Side-chain replacements in a minibinder against a bacterial helix-turn-helix protein

The target is a bacterial DNA-binding helix-turn-helix protein: MLAHMKTQITDGLTEISLTVPTEMASKICDAISSLLQLADIRPVNEEGDKLYTIDEVFPDANPGMALRGLRAREEITQKQLAAVLGIQQTRVSEMENGVRPISVDMAKRIGKAYNISYKAFL

The starting binder is: SDEDEDYFYELRFELKQAAEEEGSSDDDKFFVSLRTLERFAERLEENGFEAAASKIRRFLKSVKKDD

Backbone model:
């Protein structure tokens, strides 16, 4: 199997397609991602808007912030959230303040209760 | 103030939900556009949440200088 590179120019953009051995795909993708980062090429949505991560906007990210945000949106107290989850209010307080980590299992319970992706709490 | 702090936590959470809805989340990453950030900053300013809006405006200004 040989590596191939093709280019196609459309509407001021160039599509670059690579065919590489499957065993090398991960390494090639990592290298390309590094090159794009060095060239300051941002990911874009379908409308061409540059995209930024939430962590870039809020560099002091902490999982407890998402839990506080959930409570604010749902207009509930720590005690009410604890009751929904079947845990002590102090455990909710500790998770929100960063004293206690939010486990994957706890994140999934919260996400299921409010129909939210559990990754919002990680 | 306590009101600004609570709204700031809600804002971060809402931006994550917007990224999910736009299909701009992958693995553990949530992506938002400058357009979405500008919309949220304007909403915050209209409602008097200047500290939260300032955090977004500072980010917007930093990336607009980036070429």
């Amino acid at each position: 199997m040989l590596a191939h590179m093709k280019t196609q120019i459309t509407d001021g953009l160039t599509e670059i397609s690579l065919t590489v051995p499957t065993e090398m795909a991960s390494k090639i993708c990592d290298a390309i991602s590094s090159l794009l980062q060095l060239a300051d090429i941002r990911p874009v949505n379908e409308e061409g808007d540059k995209l930024y991560t939430i962590d870039e906007v809020f560099p002091d990210a902490n999982p407890g912030m998402a839990l506080r945000g959930l409570r604010a949106r749902e207009e509930i107290t720590q005690k009410q959230l604890a009751a929904v989850l079947g845990i002590q209010q102090t455990r909710v307080s500790e998770m929100e303040n960063g004293v206690r980590p939010i486990s994957v299992d706890m994140a999934k319970r919260i996400g299921k209760a409010y129909n939210i992706s559990y990754k919002a709490f990680l | 103030s306590d009101e600004d702090e609570d709204y700031f936590y809600e804002l971060r959470f809402e931006l994550k939900q917007a990224a999910e809805e736009e299909g701009s989340s992958d693995d553990d990453k949530f992506f938002v556009s400058l357009r979405t950030l500008e919309r949220f900053a304007e909403r915050l300013e209209e409602n008097g949440f200047e500290a939260a809006a300032s955090k977004i405006r500072r980010f917007l200004k930093s990336v607009k200088k980036d070429d």

All structures and binding changes here are computed predictions, and none has been checked by experiment.

Problem: What do Gln17Leu, in the binder's first helix, and Phe31Met, in its loop, do together?

Solution: Predicted affinity is essentially unchanged, and the starting design stays. Residue 17 only grazes the target either way. Met31 keeps phenylalanine's contacts with target Pro43, Leu51 and Thr53 and adds Tyr52, so a flexible hydrophobic chain seems acceptable here.

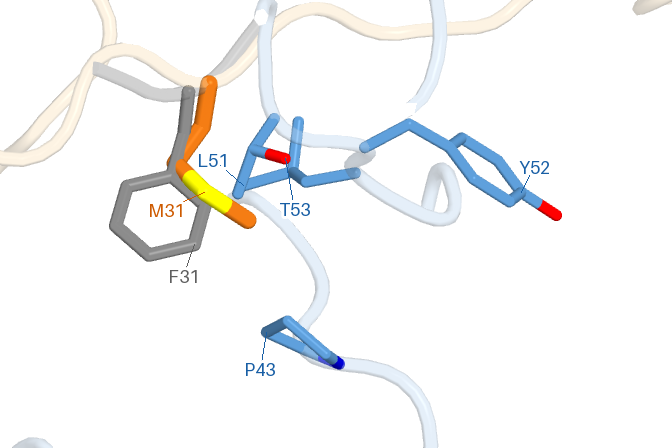
Phe31Met beside target Pro43, Leu51, Tyr52 and Thr53, with the old side chain gray, the new one orange and target residues blue. Throughout, dashed lines are the polar contacts of just the one model drawn; the text goes by what most predictions agree on, which may be fewer bonds.

Problem: How does Tyr9Asn, in the first helix, affect binding?

Solution: It makes no appreciable difference to predicted affinity and is not kept. Tyrosine lies against target Met65, whereas the smaller, polar asparagine meets target Arg68. The ring appears dispensable.

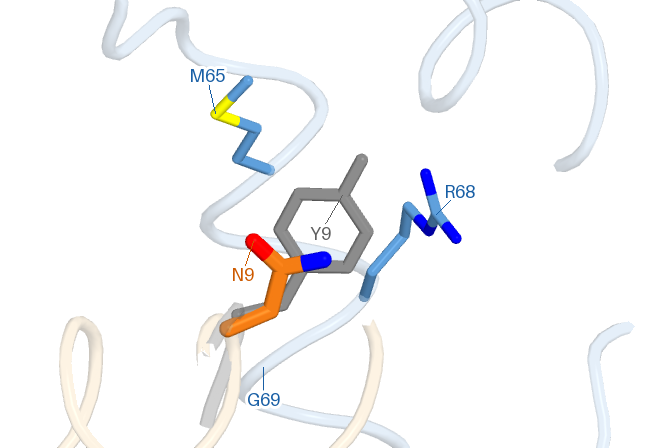
Tyr9Asn with target Met65, Arg68 and Gly69.

Problem: What follows from Arg12Leu and Phe13Leu in the first helix?

Solution: Predicted affinity increases, and both replacements are carried forward. Residue 12 gives up a salt bridge to target Asp55 and rests against target Phe58 and Met65. Leu13 touches less than phenylalanine did but retains target Leu70 and Ile116. Leucines plausibly suit these hydrophobic surfaces, although neither can be credited separately.

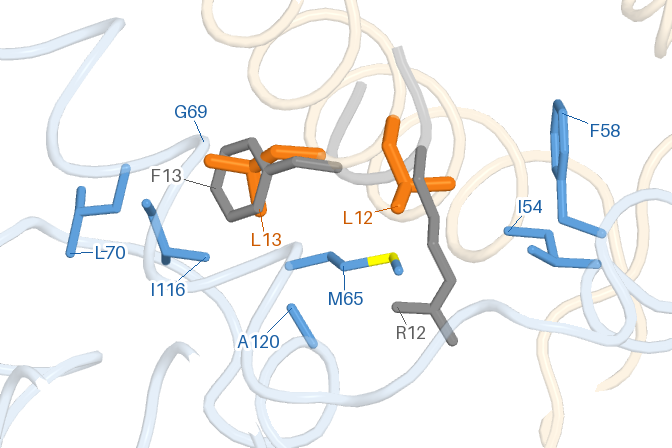
Arg12Leu and Phe13Leu with target Ile54, Phe58, Met65, Leu70 and Ile116.

Problem: What happens with Leu37Ile in the second helix?

Solution: This step is expected to reduce affinity, so Leu37 stays. Isoleucine still meets target Val57 and adds Tyr52, while binder Asp6 loses its salt bridge to target Arg68. The local contacts do not explain the decline; branching near the backbone may suit the helix less well.

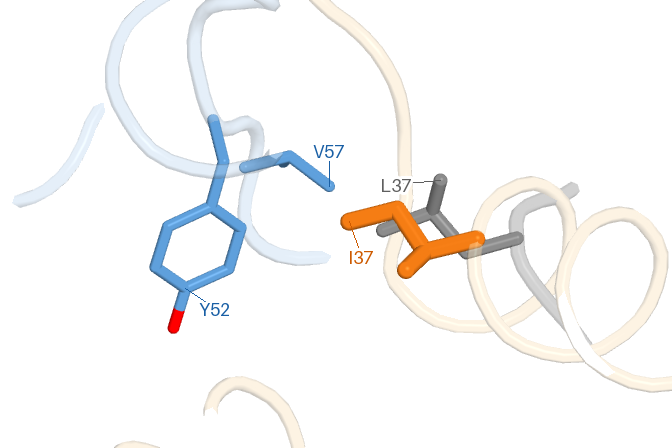
Leu37Ile with target Tyr52 and Val57.

Problem: How does the binder respond to Leu13Lys with the loop replacement Val32Ile?

Solution: Predicted affinity decreases sharply, and both are discarded. Lys13 leaves target Leu70 and Ile116, touches Ala66 and brings a positive charge near target Arg73. Ile32 preserves the backbone hydrogen bonding to target Tyr52. Repulsion and lost hydrophobic contact make lysine the likelier cause.

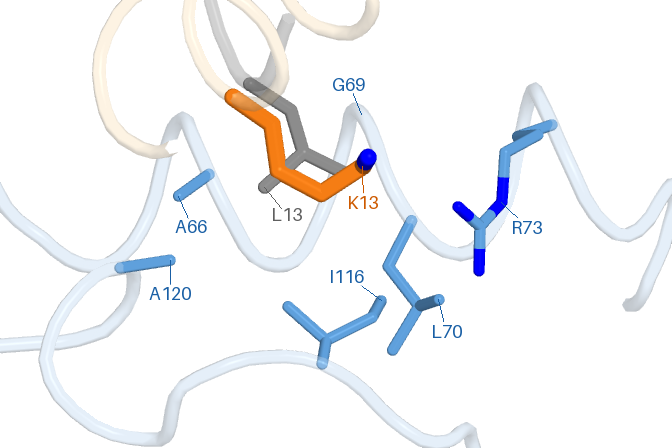
Leu13Lys with target Ala66, Leu70, Arg73 and Ile116.

Problem: What is the effect of Phe59Tyr in the third helix?

Solution: Predicted affinity holds about level, and the best design so far keeps Phe59. Either ring sits against target Tyr52, Glu56 and Val57, suggesting that the extra hydroxyl is tolerated but adds little.

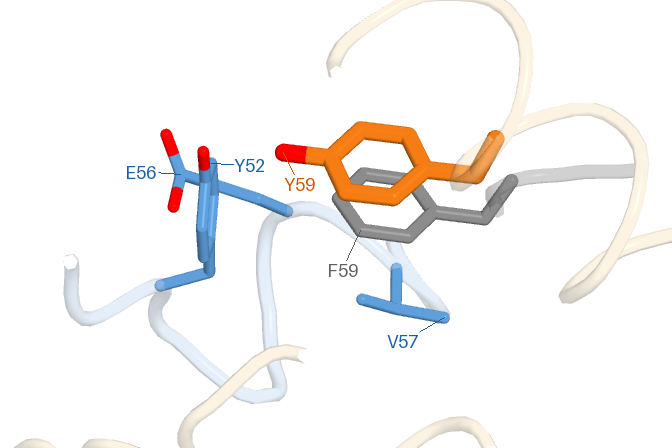
Phe59Tyr with target Tyr52, Glu56 and Val57.

Problem: What comes of pairing Leu13Gln with Leu34Ile in the second helix?

Solution: The pair is expected to reduce affinity and is dropped. Polar Gln13 loses target Leu70 and only brushes Ile116 and Ala120, while residue 34 stays against target Tyr52. Lost hydrophobic contact at 13 is a plausible cause, though Ile34 may contribute.

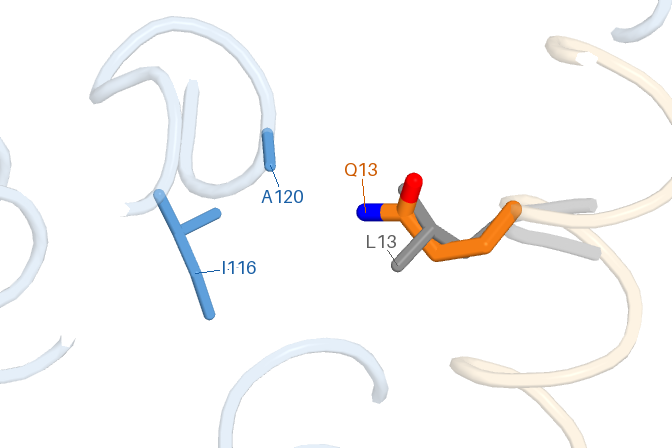
Leu13Gln with target Ile116 and Ala120, the old binder superimposed on the new pose.

Problem: How do Phe8Trp and Leu13Val fare in the first helix?

Solution: Predicted affinity decreases, so neither is retained. Trp8 contacts target Phe58, as phenylalanine does. Val13 meets target Ala66 and Gly69 instead of Leu70 and Ile116. Valine is hydrophobic but shorter, so reach may matter too, although its effect is not separated from tryptophan's.

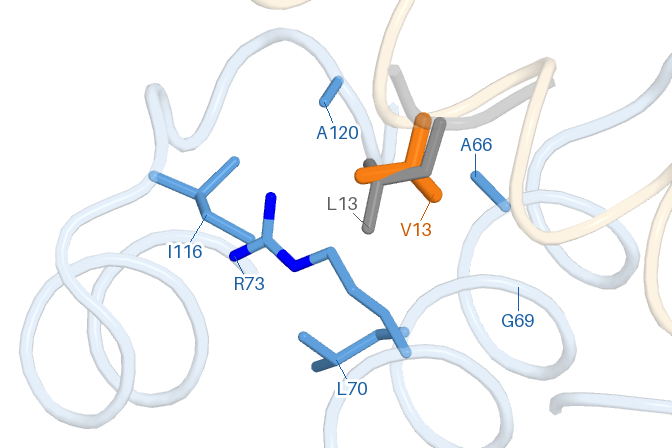
Leu13Val with target Ala66, Gly69, Leu70 and Ile116.

Problem: What do Tyr9Leu and Leu12Lys do in the same helix?

Solution: They are expected to reduce affinity greatly and are set aside. Residue 9 shifts from target Met65 and Arg68 to Ala66 and Gly69. Lys12 abandons target Phe58 and Met65 and scarcely reaches Ile54. Together with the earlier arginine, this suggests that position 12 prefers a nonpolar chain to a positive one.

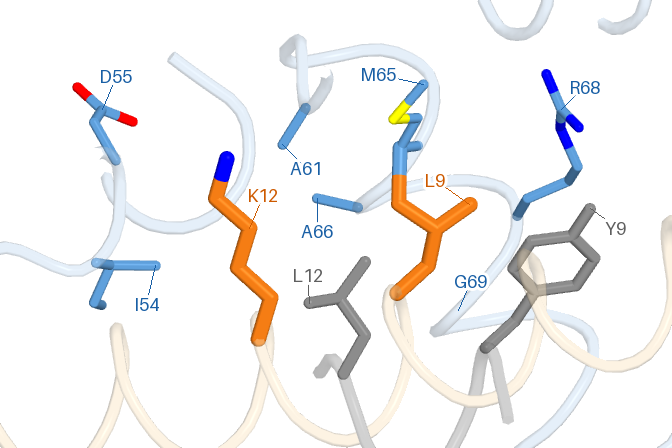
Tyr9Leu and Leu12Lys with target Ile54, Met65, Ala66, Arg68 and Gly69.

Problem: What does Lys55Gln change in the third helix?

Solution: It is expected to enhance affinity and joins the best design so far. Lysine only skims target Phe58, whereas glutamine settles against that ring and hydrogen-bonds to the backbone of target Val57. A neutral amide probably fits here because it can bond without placing a charge beside a hydrophobic surface.

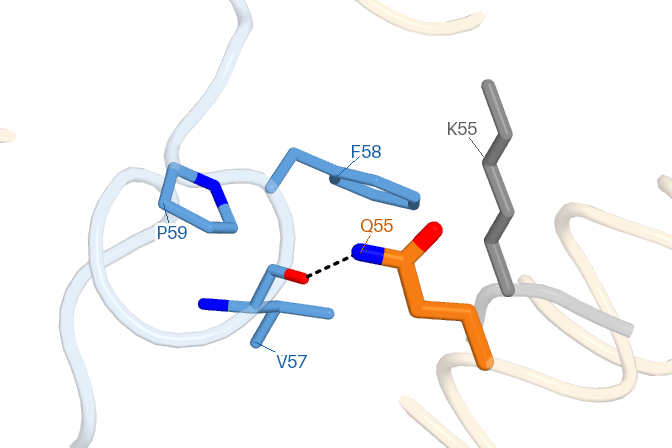
Lys55Gln with target Val57, Phe58 and Pro59.

Problem: What results from Glu10Met, in the first helix, with Val32Ala?

Solution: Predicted affinity decreases steeply, and the pair is not adopted. Beforehand, Glu10 lies against target Ala72 and Arg73, and Val32 bonds to the backbone of target Tyr52. The variant cannot be placed reliably on the target, so its contacts offer no explanation.

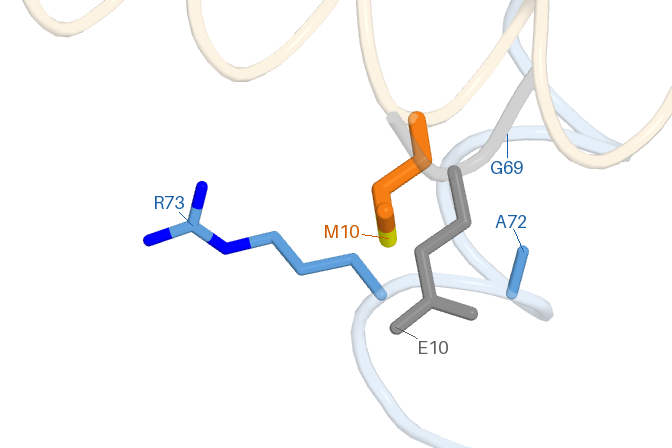
Glu10Met with target Gly69, Ala72 and Arg73.

Problem: What does Val32Ala do alone?

Solution: A large decrease in affinity is predicted, so Val32 remains, and this replacement could account for the previous result. Backbone bonding to target Tyr52 survives, although binder Asp67 loses its salt bridge to target Lys50. The contacts hardly explain so large an effect; valine may help hold the loop in an extended shape.

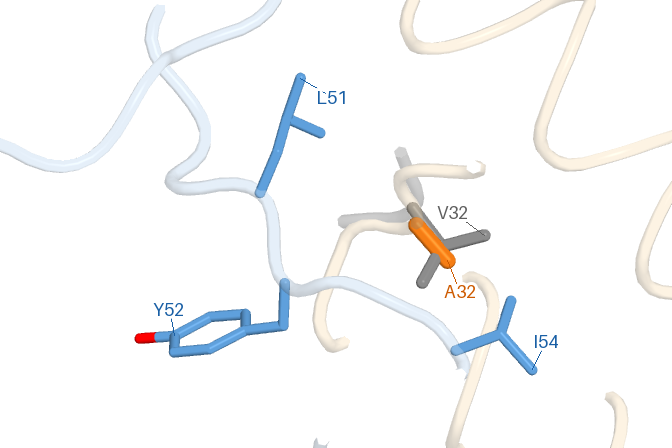
Val32Ala with target Leu51, Tyr52 and Ile54.

Problem: How does Tyr9Asn behave alongside the loop replacement Phe30Pro?

Solution: Predicted affinity decreases, and both are left behind. Asn9 keeps target Met65 and Arg68. Phe30 lies against target Ile54, Lys119 and Ala120 and bonds to the backbone of Ile54; proline, lacking a backbone NH, loses that bonding and makes only faint contact. Since Tyr9Asn was neutral in the starting design, proline is the likelier cause.

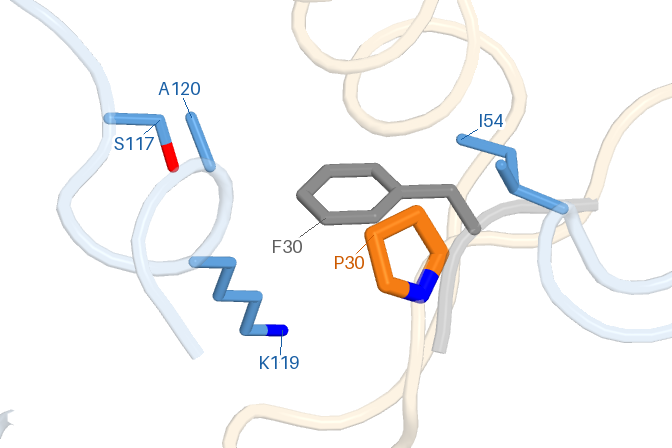
Phe30Pro with target Ile54, Lys119 and Ala120.

Problem: What is the effect of Lys16Glu, in the first helix, with Ser25Asp in the loop?

Solution: The combination is expected to reduce affinity substantially and is not kept. Glu16 largely loses lysine's contact with target Ile54 and Ala120, perhaps because its hydrocarbon stretch is shorter. Asp25 loses serine's hydrogen bond to target Lys119 and forms no salt bridge, despite the opposite charges. Either loss could matter.

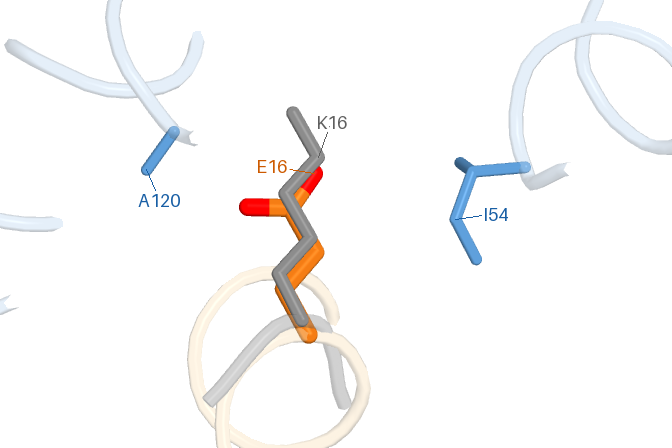
Lys16Glu with target Ile54 and Ala120.

Problem: What happens with Tyr9Lys and Leu15Val in the first helix?

Solution: Predicted affinity decreases markedly, and the best design so far stands. Lys9 still touches target Met65 and Arg68, and Val15 still touches target Ile54, but binder Glu5 loses its salt bridge to Arg68. Positive charge beside that arginine may be unfavorable, and valine may weaken the helix.

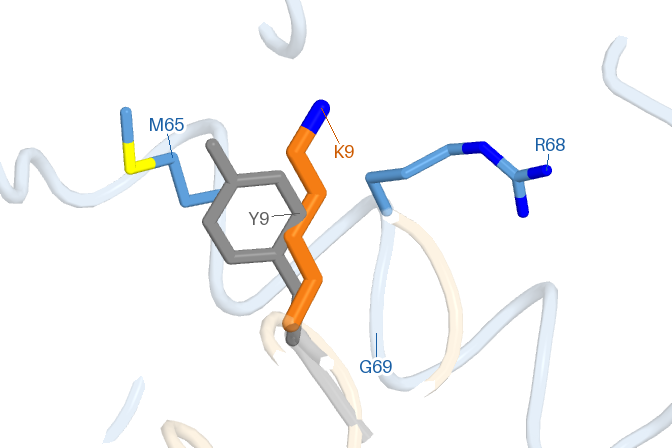
Tyr9Lys with target Met65, Arg68 and Gly69.

Problem: How does Glu10Met fare with Ile56Ala in the third helix?

Solution: This pair is expected to enhance affinity, and both are adopted. Met10 keeps target Ala72 and Arg73 and adds Gly69, plausibly covering that helix face better than glutamate. Ala56 gives up most of isoleucine's contact with target Phe58, while binder Val32 gains contact with target Ile54. Which replacement helps is unresolved.

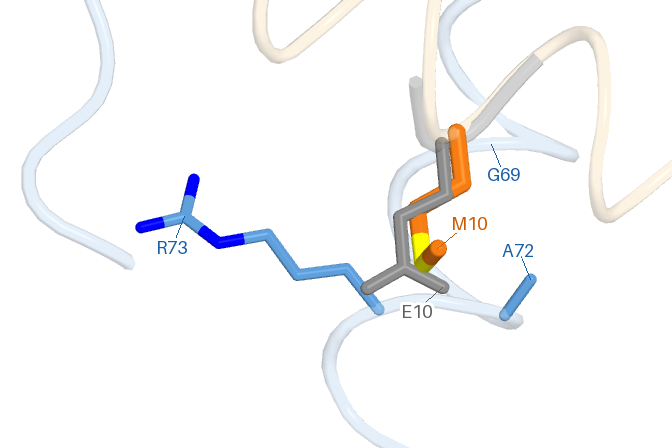
Glu10Met with target Gly69, Ala72 and Arg73.

The best design overall carries Glu10Met, Arg12Leu, Phe13Leu, Lys55Gln and Ile56Ala. Its modelled interface is confident, and its predicted affinity is far above that of the starting binder.

Its sequence is: SDEDEDYFYMLLLELKQAAEEEGSSDDDKFFVSLRTLERFAERLEENGFEAAASQARRFLKSVKKDD

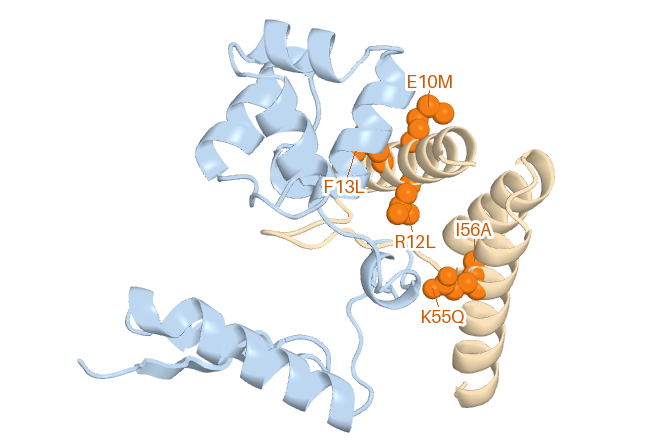
The final complex, with the target pale blue, the binder pale orange and side chains that differ from the start as orange spheres.

For this target, the predictions favor a hydrophobic face on the binder's first helix: Leu12 against target Ile54 and Phe58, Leu13 reaching target Leu70 and Ile116, and Met10 over target Gly69, Ala72 and Arg73, though each arrived with a partner replacement. Alongside, binder Glu5 and Asp6 pair with target Arg68, and binder Lys16 lies against target Ile54. In the loop, the predictions favor Phe30 and Val32, bonded to the backbone of target Ile54 and Tyr52, with phenylalanine or methionine at 31. The binder's other helices do best with Leu37, a neutral hydrogen-bonding glutamine at 55 and an aromatic ring at 59, all near target Val57.

The predictions argue most directly against alanine at binder position 32 and isoleucine at 37. Paired replacements also caution against lysine at 9, 12 or 13, polar or short chains at 13, valine at 15, acidic residues at 16 and 25, and proline at 30.